Q: The target is a carboxypeptidase regulatory-like domain-containing protein from Methylococcaceae.

Target sequence: MKRIHLAVIFSAIFVAYPAFAEQTSITPQTQGDVTFVSGGIGINELSQMRALQSDYNLSLLFSVSGTGEYLSDVKVVIKDSNNTICLETVANGPMLFIKLKPGRYSFQVENGGSTRTGKVTVAGNKLSKLSFSLPE

Starting nanobody: QVQLVESGGGLVQAGGSLRLSCAASGSLPGTLAMGWYRQAPGKQRELVAAILSGGSLEYADSVKGRFTISRDNAKNTVYLQMNSLKPGDTAVYYCNLFQLVGGEFVDYWGQGTQVTVSS

A model of the two together, with the target as the first chain:
Amino acid sequence: MKRIHLAVIFSAIFVAYPAFAEQTSITPQTQGDVTFVSGGIGINELSQMRALQSDYNLSLLFSVSGTGEYLSDVKVVIKDSNNTICLETVANGPMLFIKLKPGRYSFQVENGGSTRTGKVTVAGNKLSKLSFSLPE
Amino acid sequence: QVQLVESGGGLVQAGGSLRLSCAASGSLPGTLAMGWYRQAPGKQRELVAAILSGGSLEYADSVKGRFTISRDNAKNTVYLQMNSLKPGDTAVYYCNLFQLVGGEFVDYWGQGTQVTVSS
Repeated sequence: MKRIHLAVIFSAIFVAYPAFAEQTSITPQTQGDVTFVSGGIGINELSQMRALQSDYNLSLLFSVSGTGEYLSDVKVVIKDSNNTICLETVANGPMLFIKLKPGRYSFQVENGGSTRTGKVTVAGNKLSKLSFSLPE
Repeated sequence: QVQLVESGGGLVQAGGSLRLSCAASGSLPGTLAMGWYRQAPGKQRELVAAILSGGSLEYADSVKGRFTISRDNAKNTVYLQMNSLKPGDTAVYYCNLFQLVGGEFVDYWGQGTQVTVSS
């Protein structure tokens, strides 16, 4: 997407779209009232996730069972205490940071055919942390 | 908890080669990346090369094609092979191990090893 490059245009414009390269930045997203961000692929993304962590109150980490290597593209479904889905996404990197209203939540995370579940109570000003180990 | 032991620096003429080693010990689960940074006088510390937990390699543009990072998993050691060295590569080289443990990001740094490239 940012890779479209258009050398075309030049009338007194100093527009800075770079020709080329892979995108290395991560961008917070919103689904309903839930703000979230995923990343951690590569050194630049790791640094960005570190800098963003304080804006969120829930942190999920995904790794491969047995090896401990970090796992990307995990499907995540989060439901509130009324069993209503408040987030359904694919975590692009091994880390997923989420800002939720205080309350109780349940999780389903999936990689390939393997599923893990969990529950957490989120406080408004305290980071909650969950780790999931899944087969590749 | 993590200790890093660096070796391999020194003085070399331009065009020469050096190989740096960094052996890691201690509590290693949760490691996201290991690699090398460098800091020249008057400059900020910059990434040189890293190997991520999934095996991917990253290099600074200024060293691509000249430097190679590799890992011996049995020894928890990363190596930096530095070829075609230039005076601009002169710096203190630091091994780094970056972890996420219990939701906390932690850096570990070696003591640094001087690499000096003379004209």

A: All structures and binding effects here are computed predictions, not measurements.

Q: How does the nanobody fare with Leu32Tyr in CDR1 and Leu100Val in CDR3?

A: It is a poorer predicted binder than the starting design, which remains the incumbent. Leu32 rests against the target's Leu46 and Tyr70, and Leu100 against its Leu61 and Met95. The variant has no reliable docking position, so crowding by tyrosine or lost reach with valine are only possibilities.

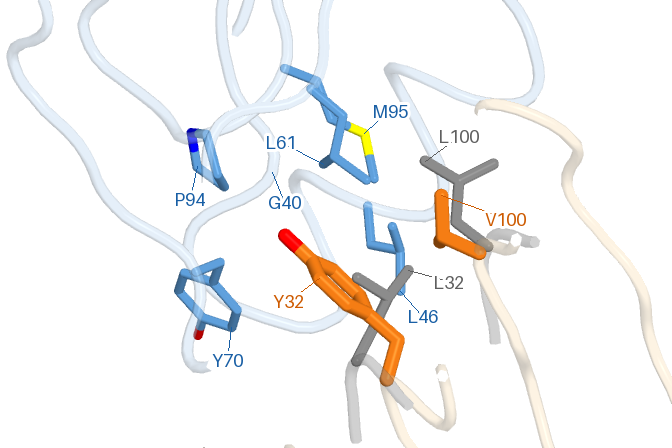
Leu32Tyr and Leu100Val near target Leu46, Leu61, Tyr70 and Met95, with old side chains gray, new ones orange and target residues blue. Only one of the repeated predictions is pictured each time, with dashes for its possible hydrogen bonds; a bond that most other predictions lack is treated as absent in the text.

Q: What about Leu32Ile with Glu58His in CDR2?

A: That pair gives a much poorer predicted binder, with no dependable placement. Glu58 lies against target Gly42 and Ile43, hydrogen bonding to Ile43's backbone. Histidine may not reproduce that bond, though isoleucine's different branching could also matter.

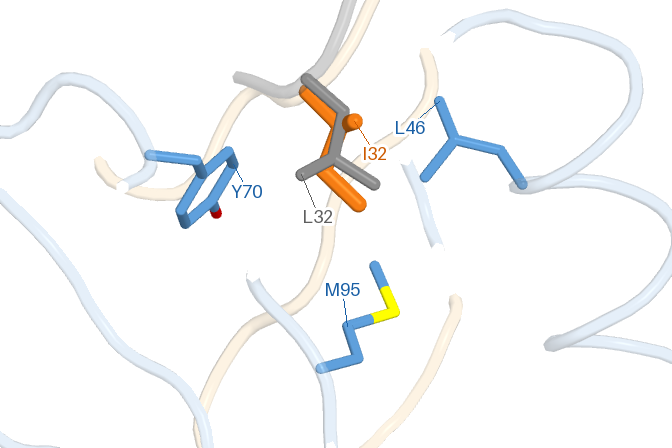
Leu32Ile beside target Leu46, Tyr70 and Met95.

Q: And Leu57Thr in CDR2 with Leu100Tyr?

A: This is a much better predicted binder and becomes the incumbent, carrying both swaps forward. Tyr100 gives up leucine's contact with target Leu61 but keeps Met95 and adds hydrogen bonds to Gln53 and Ser59. A ring tipped with a hydroxyl plausibly suits this partly greasy, partly polar patch. Position 57 makes no lasting contact either way, though its contribution cannot be separated out.

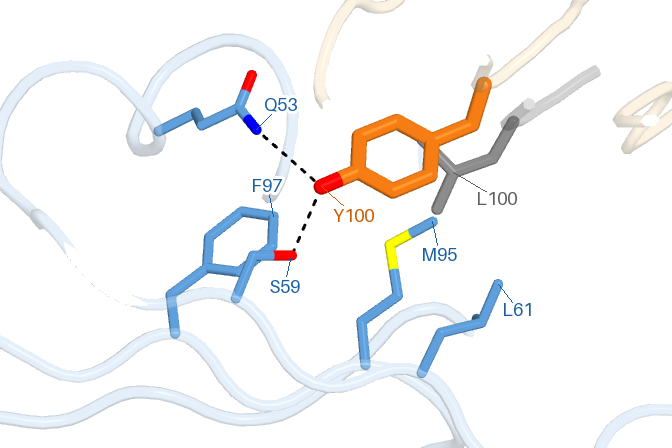
Leu100Tyr among target Gln53, Ser59, Leu61, Met95 and Phe97.

Q: What do Ala50Trp and Gly54Lys, both in CDR2, do?

A: They make a much poorer predicted binder. Ala50 sits against target Ile43, while Gly54 grazes Glu69. The variant cannot be placed with confidence; tryptophan may simply be too big for alanine's space.

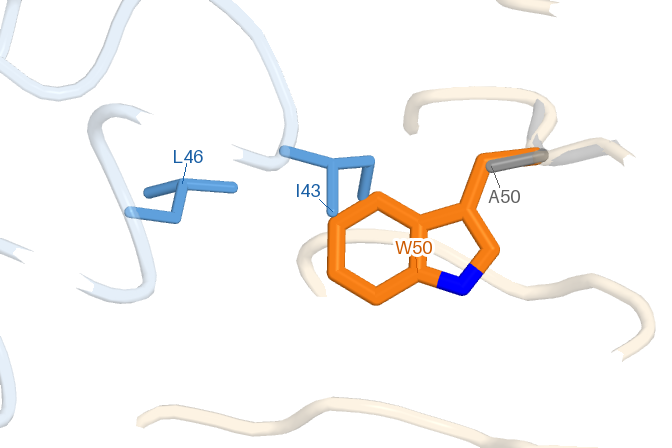
Ala50Trp by target Ile43 and Leu46, with the variant overlaid on the earlier pose.

Q: How about Gly54Asn with Phe98Leu in CDR3?

A: It is about as good a predicted binder as the incumbent, which stays. Asn54 only brushes target Glu69 and Tyr70. Leu98 keeps phenylalanine's contact with target Leu46 but loses Arg50, suggesting that the ring is dispensable in this pairing.

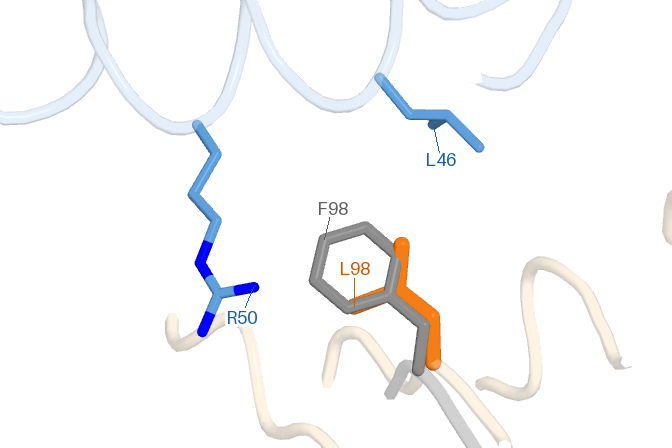
Phe98Leu beside target Leu46 and Arg50.

Q: What happens with Leu52Arg and Ser53Tyr in CDR2?

A: The result is a much poorer predicted binder, without a trustworthy pose. Leu52 lies against target Gly42, and Ser53 skims Gly68 and Tyr70. Glycines let a partner approach the backbone closely, perhaps leaving little room for these larger side chains.

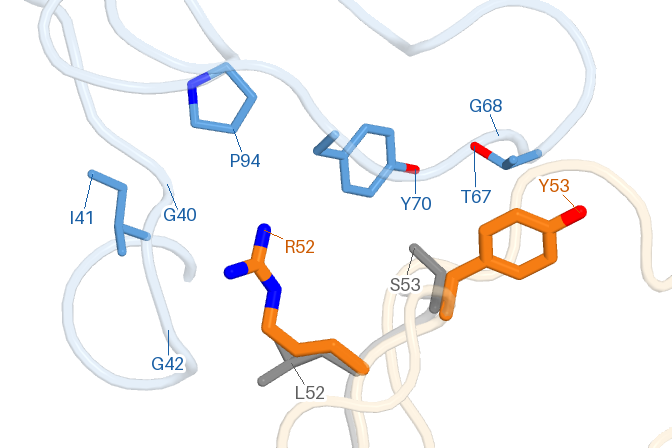
Leu52Arg and Ser53Tyr near target Gly42, Gly68 and Tyr70, with the variant overlaid on the earlier pose.

Q: And Gly102Pro with Gly103Pro in CDR3?

A: The double proline is a poorer predicted binder. The backbone hydrogen bonds to target Lys129 and Gln53 survive, and the prolines add packing against Lys129 and Leu127. However, the nanobody shifts: its Tyr100 settles against target Gln53, while its framework Leu47 leaves target Ile43. A stiffer loop may force that compromise.

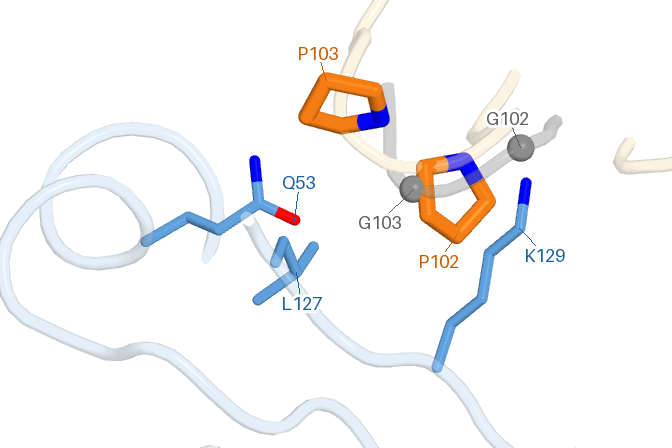
Gly102Pro and Gly103Pro near target Gln53, Leu127 and Lys129.

Q: What if Leu32Tyr comes with Tyr100Met?

A: A much poorer predicted binder results, with no credible docking position. In the incumbent, Leu32 touches target Leu46, Tyr70 and Met95, where tyrosine might be cramped. Methionine also lacks the hydroxyl that Tyr100 can offer target Gln53 and Ser59.

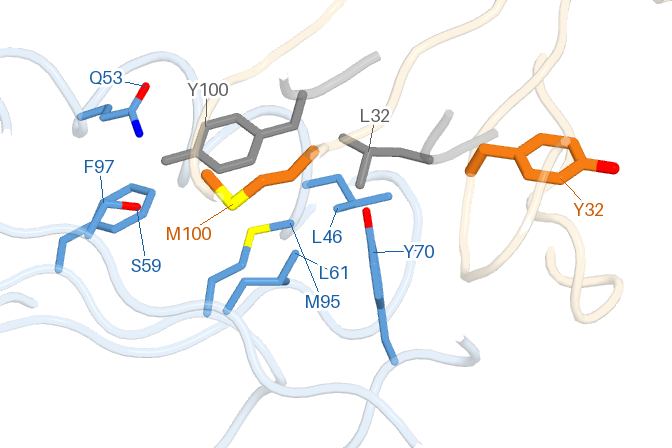
Leu32Tyr and Tyr100Met among target Leu46, Gln53, Ser59, Tyr70 and Met95.

Q: How do Glu58Gln and, in CDR3, Phe105Met fare?

A: Together they yield a much poorer predicted binder whose placement is uncertain. Phe105 nestles among target Met49, Arg50, Gln53, Met95 and Phe97, a hollow that flexible methionine may fill less well. Gln58 loses the negative charge that may strengthen Glu58's bond to the target's Ile43 backbone.

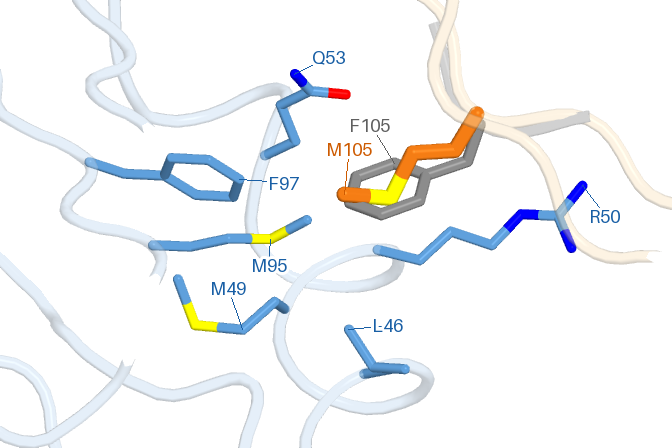
Phe105Met among target Met49, Arg50, Gln53, Met95 and Phe97, with the variant overlaid on the earlier pose.

Q: What about Leu32Ala with Val106Ile in CDR3?

A: This variant is a better predicted binder, so both swaps enter the incumbent. Ala32 still touches target Leu46 and Tyr70 but releases Met95. The nanobody's Ser53 gains a hydrogen bond to target Tyr70's backbone, and its Tyr100 reaches target Phe97. A smaller residue 32 may let the loops seat more closely. Position 106 has no persistent contact before or after, but could help indirectly.

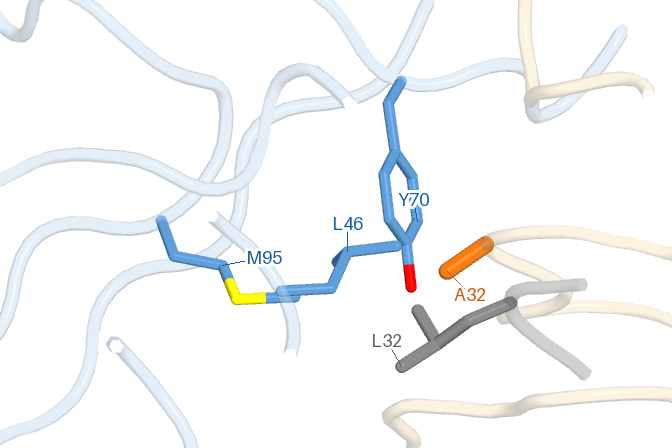
Leu32Ala beside target Leu46, Tyr70 and Met95.

Q: And Ser53Arg with Gly54Ile?

A: These leave the nanobody a much poorer predicted binder. Arg53 loses serine's hydrogen bond and packing with target Tyr70, merely grazing Thr67. Ile54 leans on target Glu69, without the backbone hydrogen bond that Gly54 now makes to it. Bulk here seems to disrupt a close polar fit.

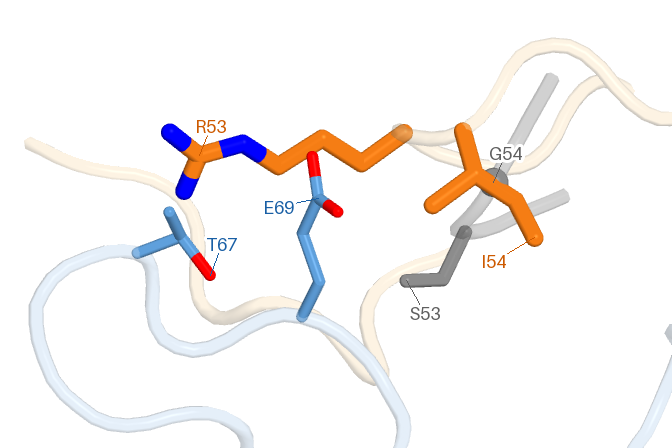
Ser53Arg and Gly54Ile near target Thr67 and Glu69, with the old binder overlaid on the new pose.

Q: What comes of Ser53Thr with Tyr100Val?

A: The outcome is a much poorer predicted binder. Thr53 touches target Glu69 instead of bonding to Tyr70. Val100 keeps only target Met95, losing Leu61, Phe97 and the hydrogen bonds to Gln53, Ser59 and Tyr70. The pose moves, and a new salt bridge from nanobody Glu104 to target Lys129 apparently cannot compensate.

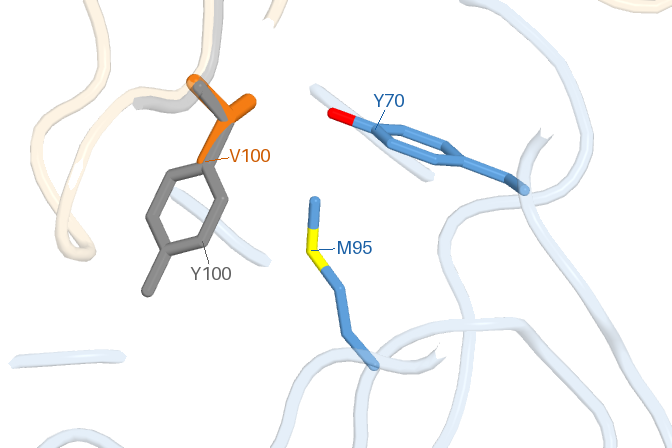
Tyr100Val near target Tyr70 and Met95, with the old binder overlaid on the new pose.

Q: How about Ala33Ser in CDR1 with Ser53Gly?

A: Against the incumbent, it is a much poorer predicted binder. Ser33 brushes target Leu46, no longer Ile43, and Gly53 loses the hold on target Tyr70. The nanobody shifts: its Thr31 meets that tyrosine, but its Gly30 and Ala32 lose their contacts. Serine's hydroxyl at 53 may matter as well as its small size.

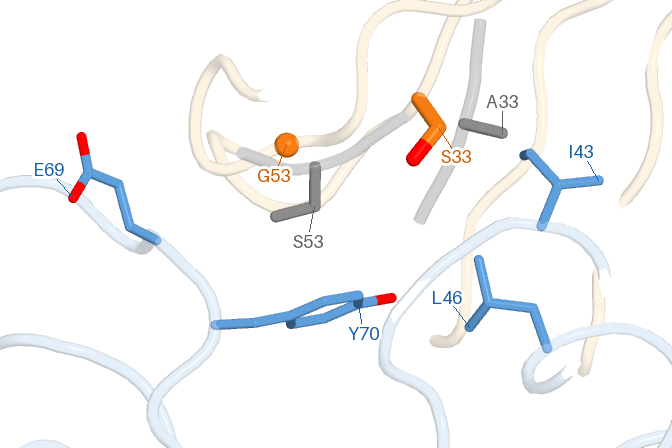
Ala33Ser and Ser53Gly near target Ile43, Leu46, Glu69 and Tyr70.

Q: What do Gly102Asp and Gly103Met do?

A: They produce a poorer predicted binder. Asp102 trades a backbone hydrogen bond to target Lys129 for a salt bridge. Met103 keeps the bond to target Gln53 and adds packing against Leu127 and Lys129. These contacts do not explain the decline; the turn may need glycine's backbone freedom.

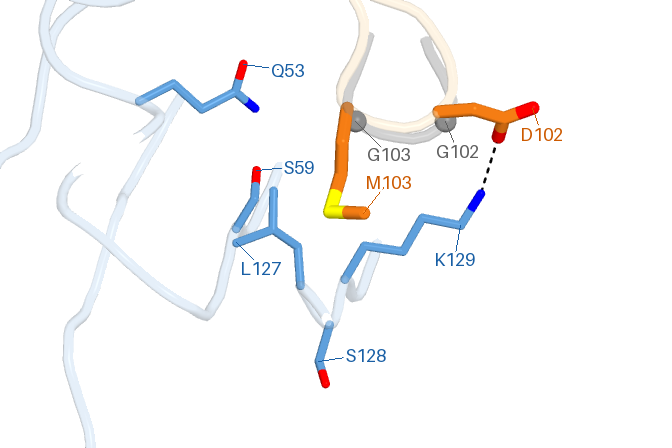
Gly102Asp and Gly103Met near target Gln53, Leu127 and Lys129.

Q: And Gly30Tyr in CDR1 with Tyr100Trp?

A: This pairing is a much poorer predicted binder. Both positions keep their backbone bonds to target Tyr70, and Tyr30 adds contact with target Leu61 and Ser63. Trp100 covers target Ser59, Leu60, Leu61, Met95 and Phe97 but loses the hydrogen bonds to Gln53 and Ser59. Extra packing may not replace them, though losing Gly30 could also hurt.

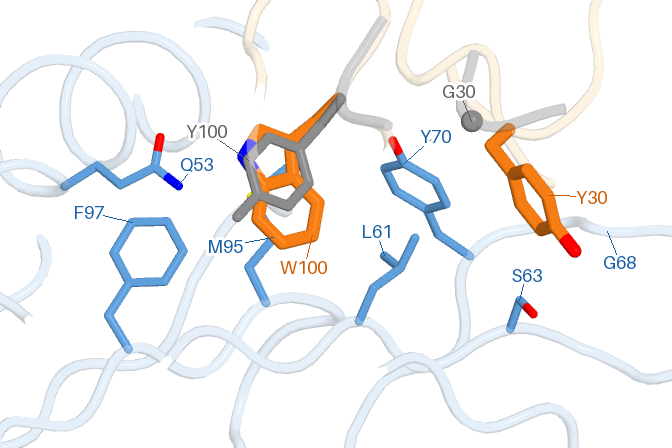
Gly30Tyr and Tyr100Trp among target Gln53, Leu61, Ser63, Tyr70 and Met95.

Q: What about Gly30Gln with Phe105His?

A: With these, the nanobody is a much poorer predicted binder and finds no reliable pose. Histidine is smaller and more polar than phenylalanine, probably a weaker match for target Met49, Met95 and Phe97. Glutamine might also disturb the backbone through which Gly30 bonds to target Tyr70.

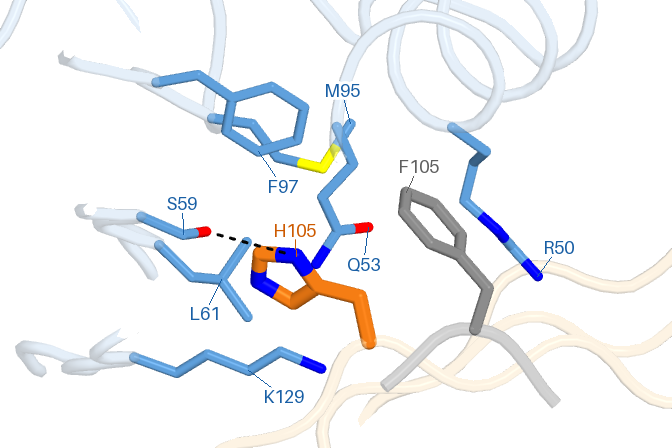
Phe105His near target Arg50, Gln53, Met95 and Phe97.

Q: Which design is best overall?

A: The incumbent with Leu32Ala, Leu57Thr, Leu100Tyr and Val106Ile is a much better predicted binder than the start, with moderate confidence in its modelled interface.

Its sequence: QVQLVESGGGLVQAGGSLRLSCAASGSLPGTAAMGWYRQAPGKQRELVAAILSGGSTEYADSVKGRFTISRDNAKNTVYLQMNSLKPGDTAVYYCNLFQYVGGEFIDYWGQGTQVTVSS

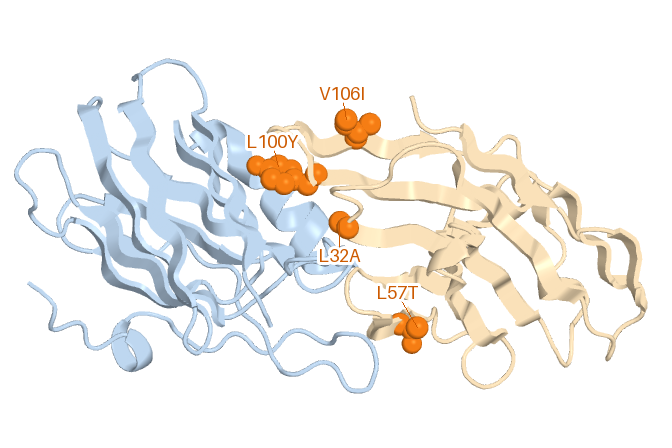
The final complex, with the target pale blue, the nanobody pale orange and the changed side chains as orange spheres.

Q: What does this target want from a binder?

A: Since the swaps come in pairs, individual preferences are inferred. In CDR3, the predictions favor Tyr100, combining packing around target Met95 with hydrogen bonds to Gln53 and Ser59, and Phe105 in the neighboring hollow. Position 98 appears to accept phenylalanine or leucine against target Leu46. Salt bridges from nanobody Asp107 to target Arg50 and framework Arg71 to target Glu69 are present but untested.

Around target Tyr70, they favor small residues: Gly30, Ala32 and Ser53. Around target Gly42 and Ile43, they favor keeping Leu47, Ala50, Leu52 and the hydrogen-bonding Glu58. They argue against bulky side chains at 32, 50 and 53, and against replacing both Gly102 and Gly103, even when doing so adds contacts.